Editing an antibody Fv against a Microbacterium TetR family protein

The target is a TetR family transcriptional regulator C-terminal domain-containing protein from Microbacterium: MDLFRHLVKTAFRNEERPGIVQAYTVLSAESVTDDHPGRDFFQTRYRTLRSEVDQAFRAVCAERGVDAPDTVDHAAAGILAVMDGLQVQWLLDPDRVELARASQFAIEALVAAVLSPQPSDVSA

The starting binder is an antibody Fv: VH: EVQLVESGGGLVQPGGSLRLSCAASGYTIDDYITHWVRQAPGKGLEWIGGIIAEFGYSIFSPKFKGRFTISADTSKNTAYLQMNSLRAEDTAVYYCARLDKPPYLAYWGQGTLVTVSS VL: DIQMTQSPSSLSASVGDRVTITCRASSSDSSLRVHWYQQKPGKAPKLLIYSNSKLQSGVPSRFSGSRSGTDFTLTISSLQPEDFATYYCQQSSNLSLAITFGQGTKVEIK

Modelled complex:
């Protein structure tokens, strides 16, 4: 749970530093090209972040007696993707997107889904 | 109060090396991009590069790639410019500046003079 | 990278004159922003105008900025004795973290 609280705190901190959020957003997006000098850095960064979030989920699941190994992998990637996507939306429209509160909602929803999986009817 | 203070300038011989420091106070350098800008005597402002201290990721003007590196020590709230293989044309006042609310430079240090001379 | 061509390189003017300084960008990128700085001898640059036309706090209202296409303009509506200095434009863009300065415009007493 400490990591998830830290991610929420990070989202609140990011509202006070739009320049760094913009730099991260631009550099990470540009790094998807093969020859970009930041590609190895952002590939490693995302691998490290996914591993840390995955470990935090496994610790919470173990503490709560939950066995959901497939869900944990998707939730770890999902948390990072939602935080990144909300940053883009917030940078483009800061008056309509509340970065920190939207990130908190998404993090809490994914933690809840890992701890109490529920079927949905959005299946393809 | 936001302040930046450059230090480490001085006289150096051609081919030498020098490390400049940019000590920040009143804010955490992890929260802003720190840029290095120089100005040769009687000349205009020239952007060298910048660093995102939180990631340790630096960007450079193409002119300076290879000879200059930028780093940061977040525990000291300080950015650094390492200059190697110095030449006479590197003689300049070196400024650090904080990129505030992108994309402008509202906070500058006082500058530190580097003289490259035999 | 975006090139900024600043003109004129120098000008002579009298107190009370209207002064116009122009920077031309090599790209028509709509996200381009230009910022204007004043520098006096032996001092660090001081921000005057940011994001093309926004006046920095504490800067007199005789300073203004505008954009027309790839041309960015700093105007001093009525030159004062303290305005004799060198002026620089600086570009930035949402598409790149690189920055570029114009070569400067020295404003001298006529």

The site is mostly helical. Target residues Ile20, Ala23, Tyr24, Leu27, Phe41 and Phe42 offer a hydrophobic surface, while Arg13, Arg17 and Arg45 bring positive charge. Binder residues are marked HC (heavy chain) or LC (light chain), and unmarked residues are the target's. Numbering is sequential along each chain. All structures and binding outcomes here are computed predictions, not laboratory measurements.

The first mutant combines HC Phe55→Pro and HC Tyr57→Trp in CDR-H2. The phenylalanine rests against Tyr24, Phe41 and Arg45, and the tyrosine against Leu27, Gly38 and Phe41. It ranks lower than the start and is dropped. The model cannot place it reliably. Proline may distort the loop, or tryptophan may be too bulky.

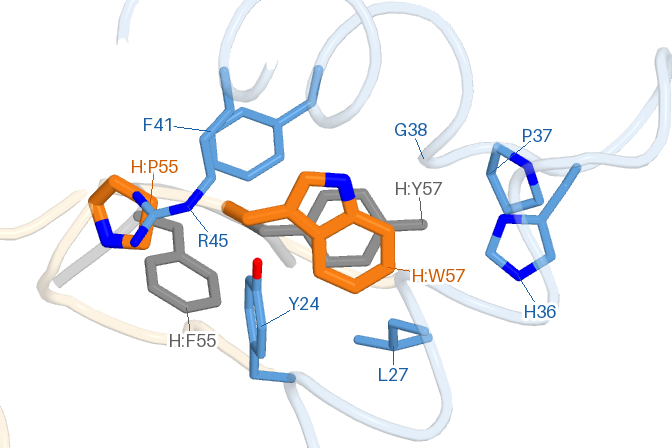
HC Phe55→Pro and HC Tyr57→Trp, with old side chains gray, new ones orange, and target residues including Tyr24, Leu27 and Phe41 blue. Throughout, dashed lines are the polar contacts of just the one model drawn; the discussion ignores those that don't recur across predictions.

HC Ile33→Asp changes a CDR-H1 residue that grazes Ile20 and Ala23. The edit is expected to hurt and is discarded. No dependable pose emerges, plausibly because a carboxylate is costly to bury beside nonpolar side chains.

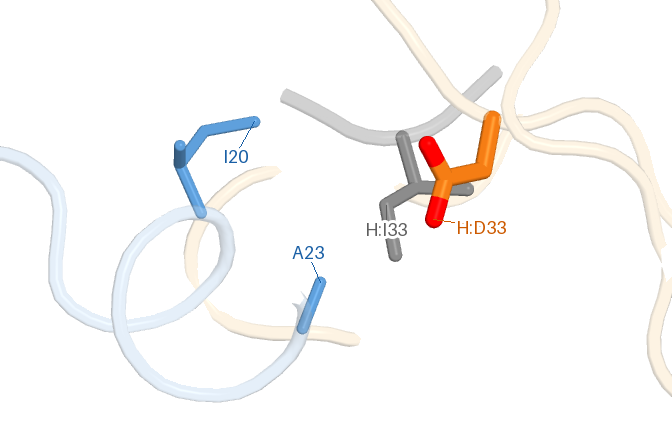
HC Ile33→Asp beside target Ile20 and Ala23.

LC Ser96→Glu and LC Ala98→Gln alter CDR-L3 residues with no lasting hold on the target. The mutant ranks higher and becomes the best design so far. Neither new residue makes a consistent contact here, so the contacts do not explain the gain.

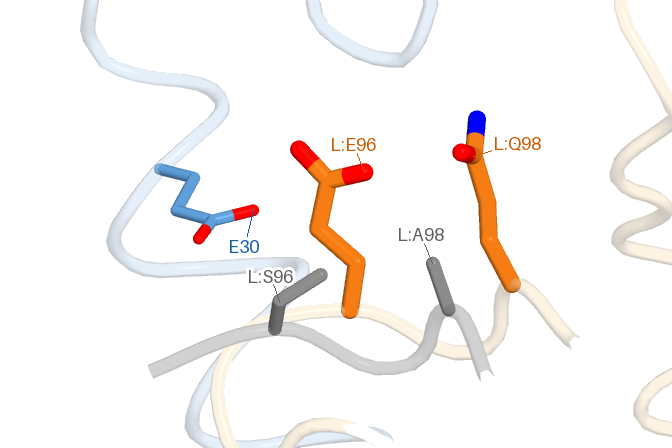
LC Ser96→Glu and LC Ala98→Gln with target Glu30.

HC Asp31→Ser comes with LC Leu95→Ser. The aspartate forms salt bridges with Arg13 and Arg17 and leans on the latter, while the leucine brushes Glu30. Predicted binding is about unchanged, and neither edit is kept. HC Ser31 still lies against Arg17 but loses the bridges. LC Ser95 meets Val26 and Leu27, HC Phe55 reaches Ile20, and LC Asn94 gains a backbone hydrogen bond to Gln22. These additions may offset the lost charge pairing.

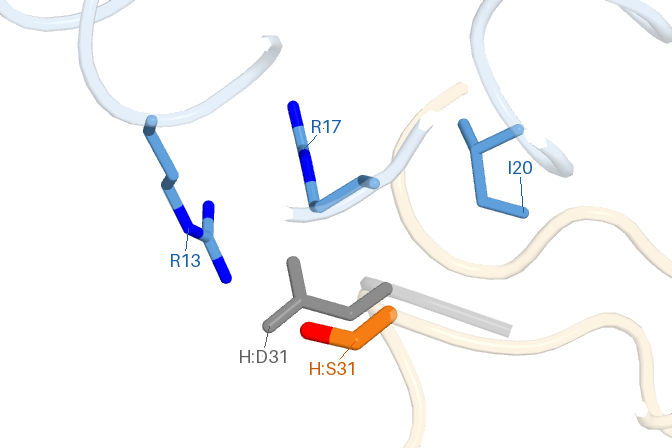
HC Asp31→Ser with target Arg13, Arg17 and Ile20.

HC Glu54→Ala removes a CDR-H2 side chain that pairs its charge with Arg17. The mutant ranks about level, and the glutamate stays. Alanine only skims Arg17 and Ile20, suggesting that this salt bridge adds little, perhaps because HC Asp31 already engages the same arginine.

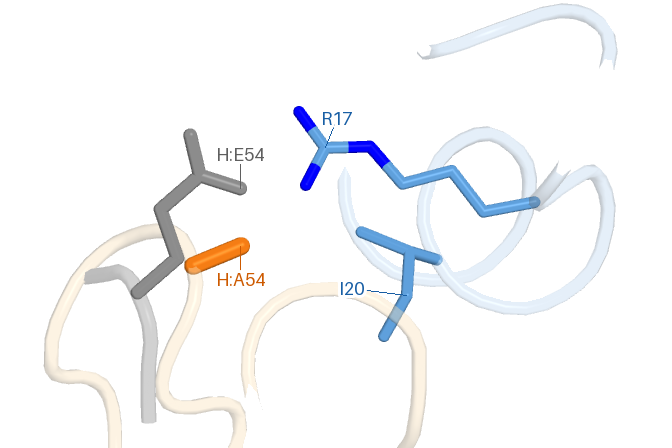
HC Glu54→Ala near target Arg17 and Ile20.

HC Phe55→Leu replaces the ring lying against Tyr24, Phe41 and Arg45. This edit is predicted to boost binding and is carried forward. Leucine holds on to Phe41 and Arg45, and LC Asn94 gains a backbone hydrogen bond to Gln22. A smaller side chain that remains hydrophobic may let the binder settle more comfortably.

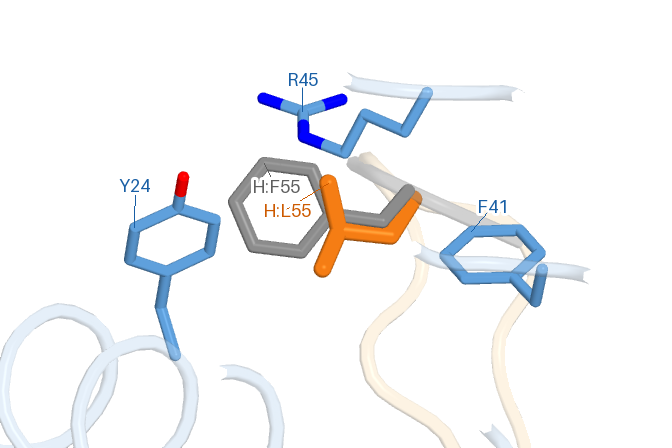
HC Phe55→Leu among target Tyr24, Phe41 and Arg45.

HC Asp30→Arg and HC Leu55→Asp come next. The CDR-H1 aspartate makes a backbone hydrogen bond to Arg17, and the leucine contacts Phe41 and Arg45. By the model, this mutant is far less likely to bind, and it is dropped. It has no trustworthy pose. The new arginine could repel Arg13 and Arg17, and the new aspartate puts charge against a hydrophobic surface, but the pair does not separate these effects.

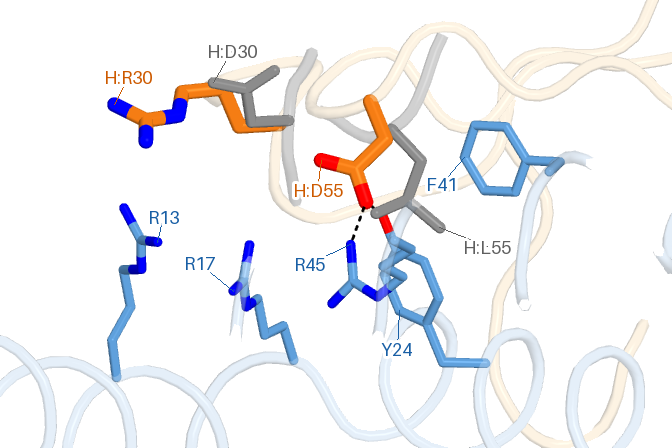
HC Asp30→Arg and HC Leu55→Asp with target Arg13, Arg17, Tyr24, Phe41 and Arg45.

HC Tyr57→His changes a ring that now spans Leu27, Gly38, Phe41 and Phe42. The mutant is far inferior by the score, so tyrosine remains. The model finds no convincing placement. Histidine is aromatic too, but probably too small and polar for this patch.

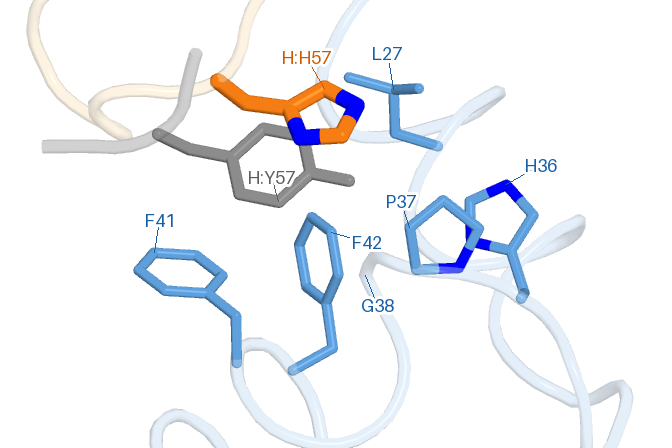
HC Tyr57→His with target Leu27, Gly38, Phe41 and Phe42.

HC Tyr32→Lys edits a CDR-H1 residue in light contact with Ile20. The ranking hardly moves, and the edit is left behind. Lysine touches Ile20 just as lightly, so this side chain seems peripheral.

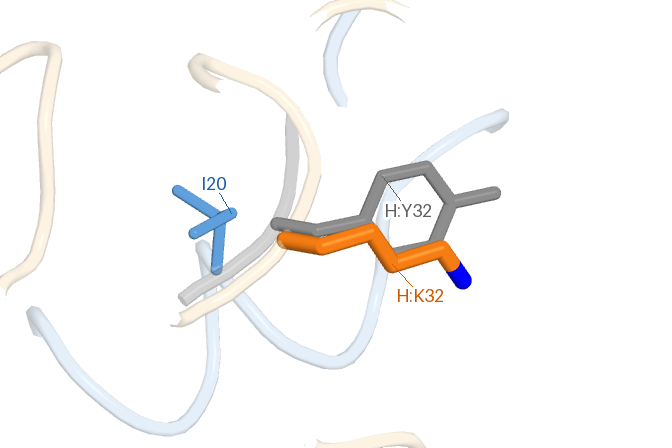
HC Tyr32→Lys beside target Ile20.

HC Lys101→Pro is paired with LC Leu95→Pro. The CDR-H3 lysine lies along Pro18, Gly19 and Gln22, and the leucine grazes Val26 and Glu30. Together the edits are expected to help, and both join the best design so far. HC Pro101 keeps only Gly19, LC Pro95 brushes Glu30, and the LC Asn94 hydrogen bond to Gln22 disappears. Thinner contacts do not explain the gain. Proline restricts the backbone and may steady either loop, though neither edit can be credited alone.

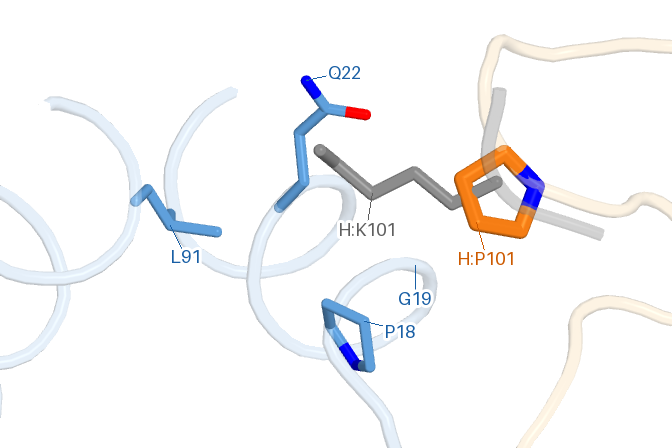
HC Lys101→Pro with target Pro18, Gly19, Gln22 and Leu91.

HC Tyr32→Glu puts the opposite charge where lysine was tried, replacing the tyrosine that skims Ile20. Predicted binding stays much the same, and tyrosine is retained. Glutamate makes the same faint contact. Tolerance of either charge suggests a position largely exposed to solvent.

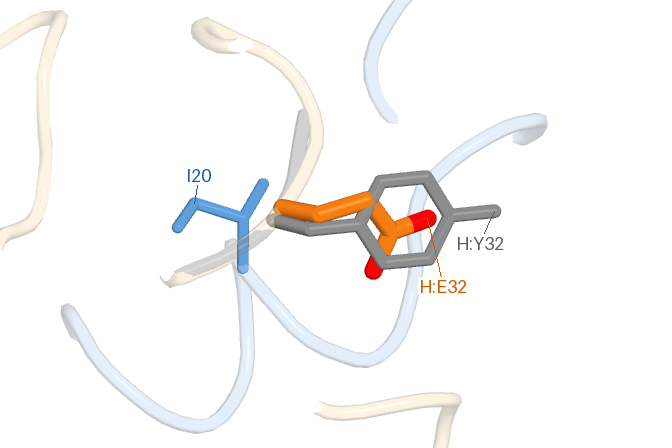
HC Tyr32→Glu beside target Ile20.

HC Pro102→Val changes a CDR-H3 residue without a regular partner on the target. The mutant is superior by the score and becomes the best design so far. Valine sits against Pro18, and this added nonpolar contact is a likely reason.

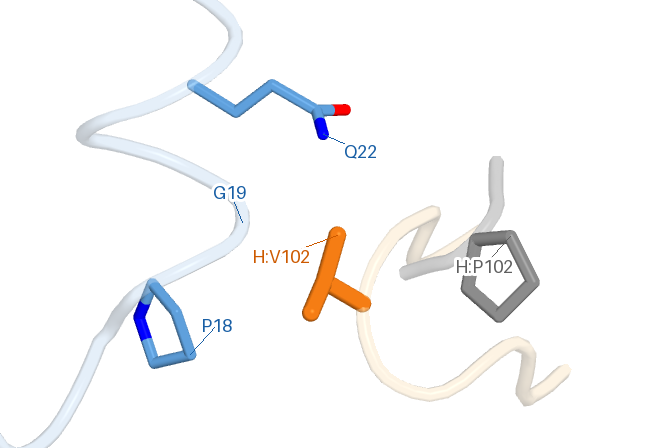
HC Pro102→Val near target Pro18, Gly19 and Gln22.

HC Ile52→Tyr enlarges a CDR-H2 residue that rests on Ile20. It ranks about the same and is not adopted. Tyrosine hydrogen-bonds to the Ile20 backbone and presses against Ile20, Ala23 and Tyr24, while HC Leu55 reaches Phe42. The cost of accommodating the ring may cancel these extra contacts.

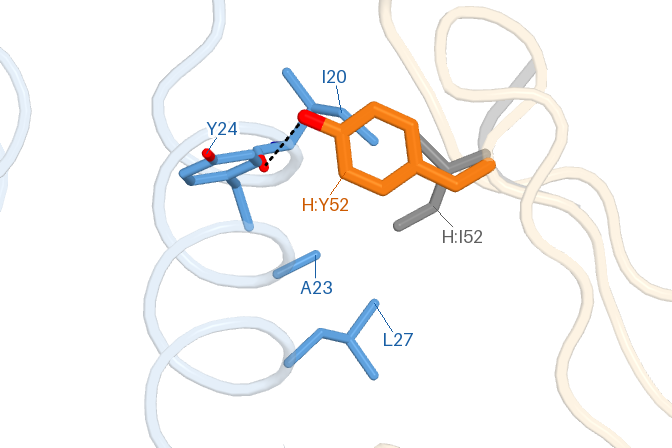
HC Ile52→Tyr with target Ile20, Ala23, Tyr24 and Leu27.

HC Asp31→Ser returns on its own, again removing the acid that bridges Arg13 and Arg17. It is predicted to diminish binding, so aspartate stays. Serine hydrogen-bonds to Arg13 and leans on Arg17, and HC Asp30 picks up a salt bridge to Arg13, apparently an incomplete substitute. The earlier neutral result may reflect compensation by LC Ser95 or other differences in that design.

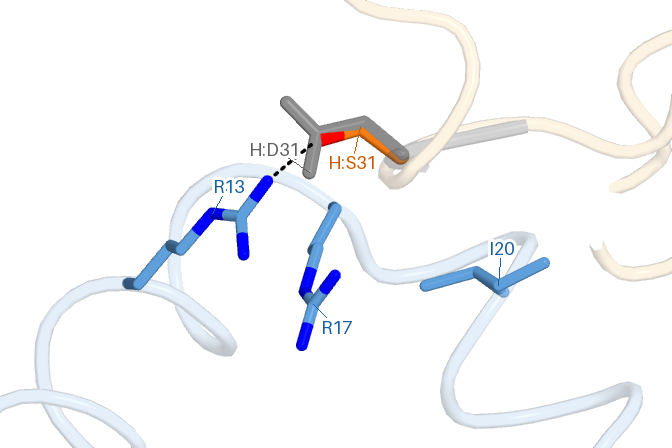
HC Asp31→Ser beside target Arg13, Arg17 and Ile20.

HC Tyr57→Val is combined with LC Leu97→Met. The tyrosine covers Leu27, Gly38, Phe41 and Phe42, and the CDR-L3 leucine contacts Ala23 and Leu27. The mutant ranks far lower and is discarded. Its pose is uncertain. Valine probably cannot fill the ring's space, although methionine may share the blame.

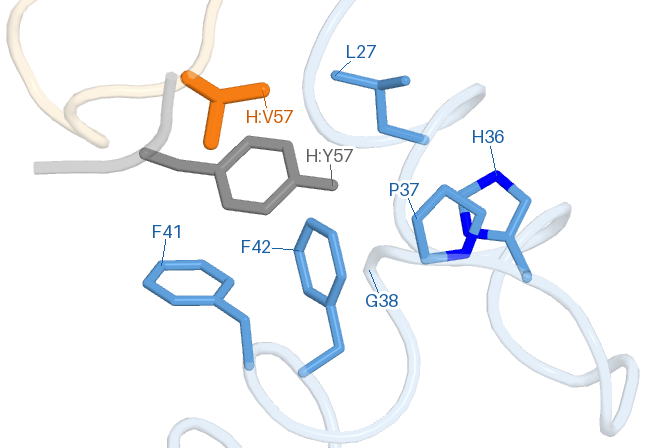
HC Tyr57→Val with target Leu27, Gly38, Phe41 and Phe42.

HC Tyr57→Asn and HC Ile59→Lys replace that same tyrosine and a nearby CDR-H2 isoleucine with no persistent target contact. Binding is far less likely, by the model, and neither edit is kept. No reliable pose is found. A small polar amide seems poorly matched to Leu27 and the phenylalanines, echoing histidine, though the lysine's own effect is unknown.

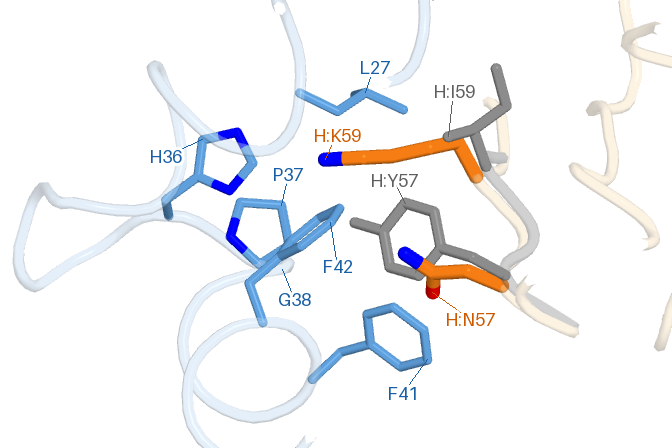
HC Tyr57→Asn and HC Ile59→Lys, overlaid on the earlier design's pose, with target Leu27, Gly38, Phe41 and Phe42.

The overall best design carries HC Phe55→Leu, HC Lys101→Pro, HC Pro102→Val, LC Leu95→Pro, LC Ser96→Glu and LC Ala98→Gln: VH: EVQLVESGGGLVQPGGSLRLSCAASGYTIDDYITHWVRQAPGKGLEWIGGIIAELGYSIFSPKFKGRFTISADTSKNTAYLQMNSLRAEDTAVYYCARLDPVPYLAYWGQGTLVTVSS VL: DIQMTQSPSSLSASVGDRVTITCRASSSDSSLRVHWYQQKPGKAPKLLIYSNSKLQSGVPSRFSGSRSGTDFTLTISSLQPEDFATYYCQQSSNPELQITFGQGTKVEIK

It ranks far higher than the start, and its interface is predicted with confidence. In this complex LC Glu96 makes a backbone hydrogen bond to Glu30 and lies against His36 and Pro37, contacts it did not hold steadily when introduced.

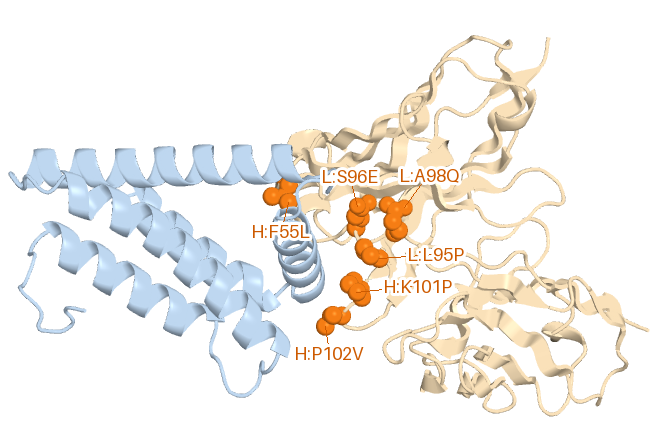
The whole final complex, with the target pale blue, the binder pale orange, and side chains that differ from the start as orange spheres.

Against this target, the predictions favor hydrophobic coverage of the helices, with acidic residues facing Arg13 and Arg17. They favor tyrosine at HC 57, over Leu27, Gly38, Phe41 and Phe42, and prefer leucine to phenylalanine at HC 55. HC Ile33, HC Ile52 and LC Leu97 extend the nonpolar surface across Ile20, Ala23 and Leu27, and valine at HC 102 adds Pro18. Aspartate at HC 31 is the acid worth preserving, whereas HC 54 tolerates alanine and HC 32 accepts either charge. HC Pro101 with LC Pro95, and LC Glu96 with LC Gln98, are supported only as pairs.

The predictions argue against smaller or more polar residues at HC 57 and an acid at HC 33. Less certainly, because the evidence comes from paired edits, they disfavor proline or aspartate at HC 55 and tryptophan at HC 57. Extra bulk at HC 52 adds contacts without improving predicted binding.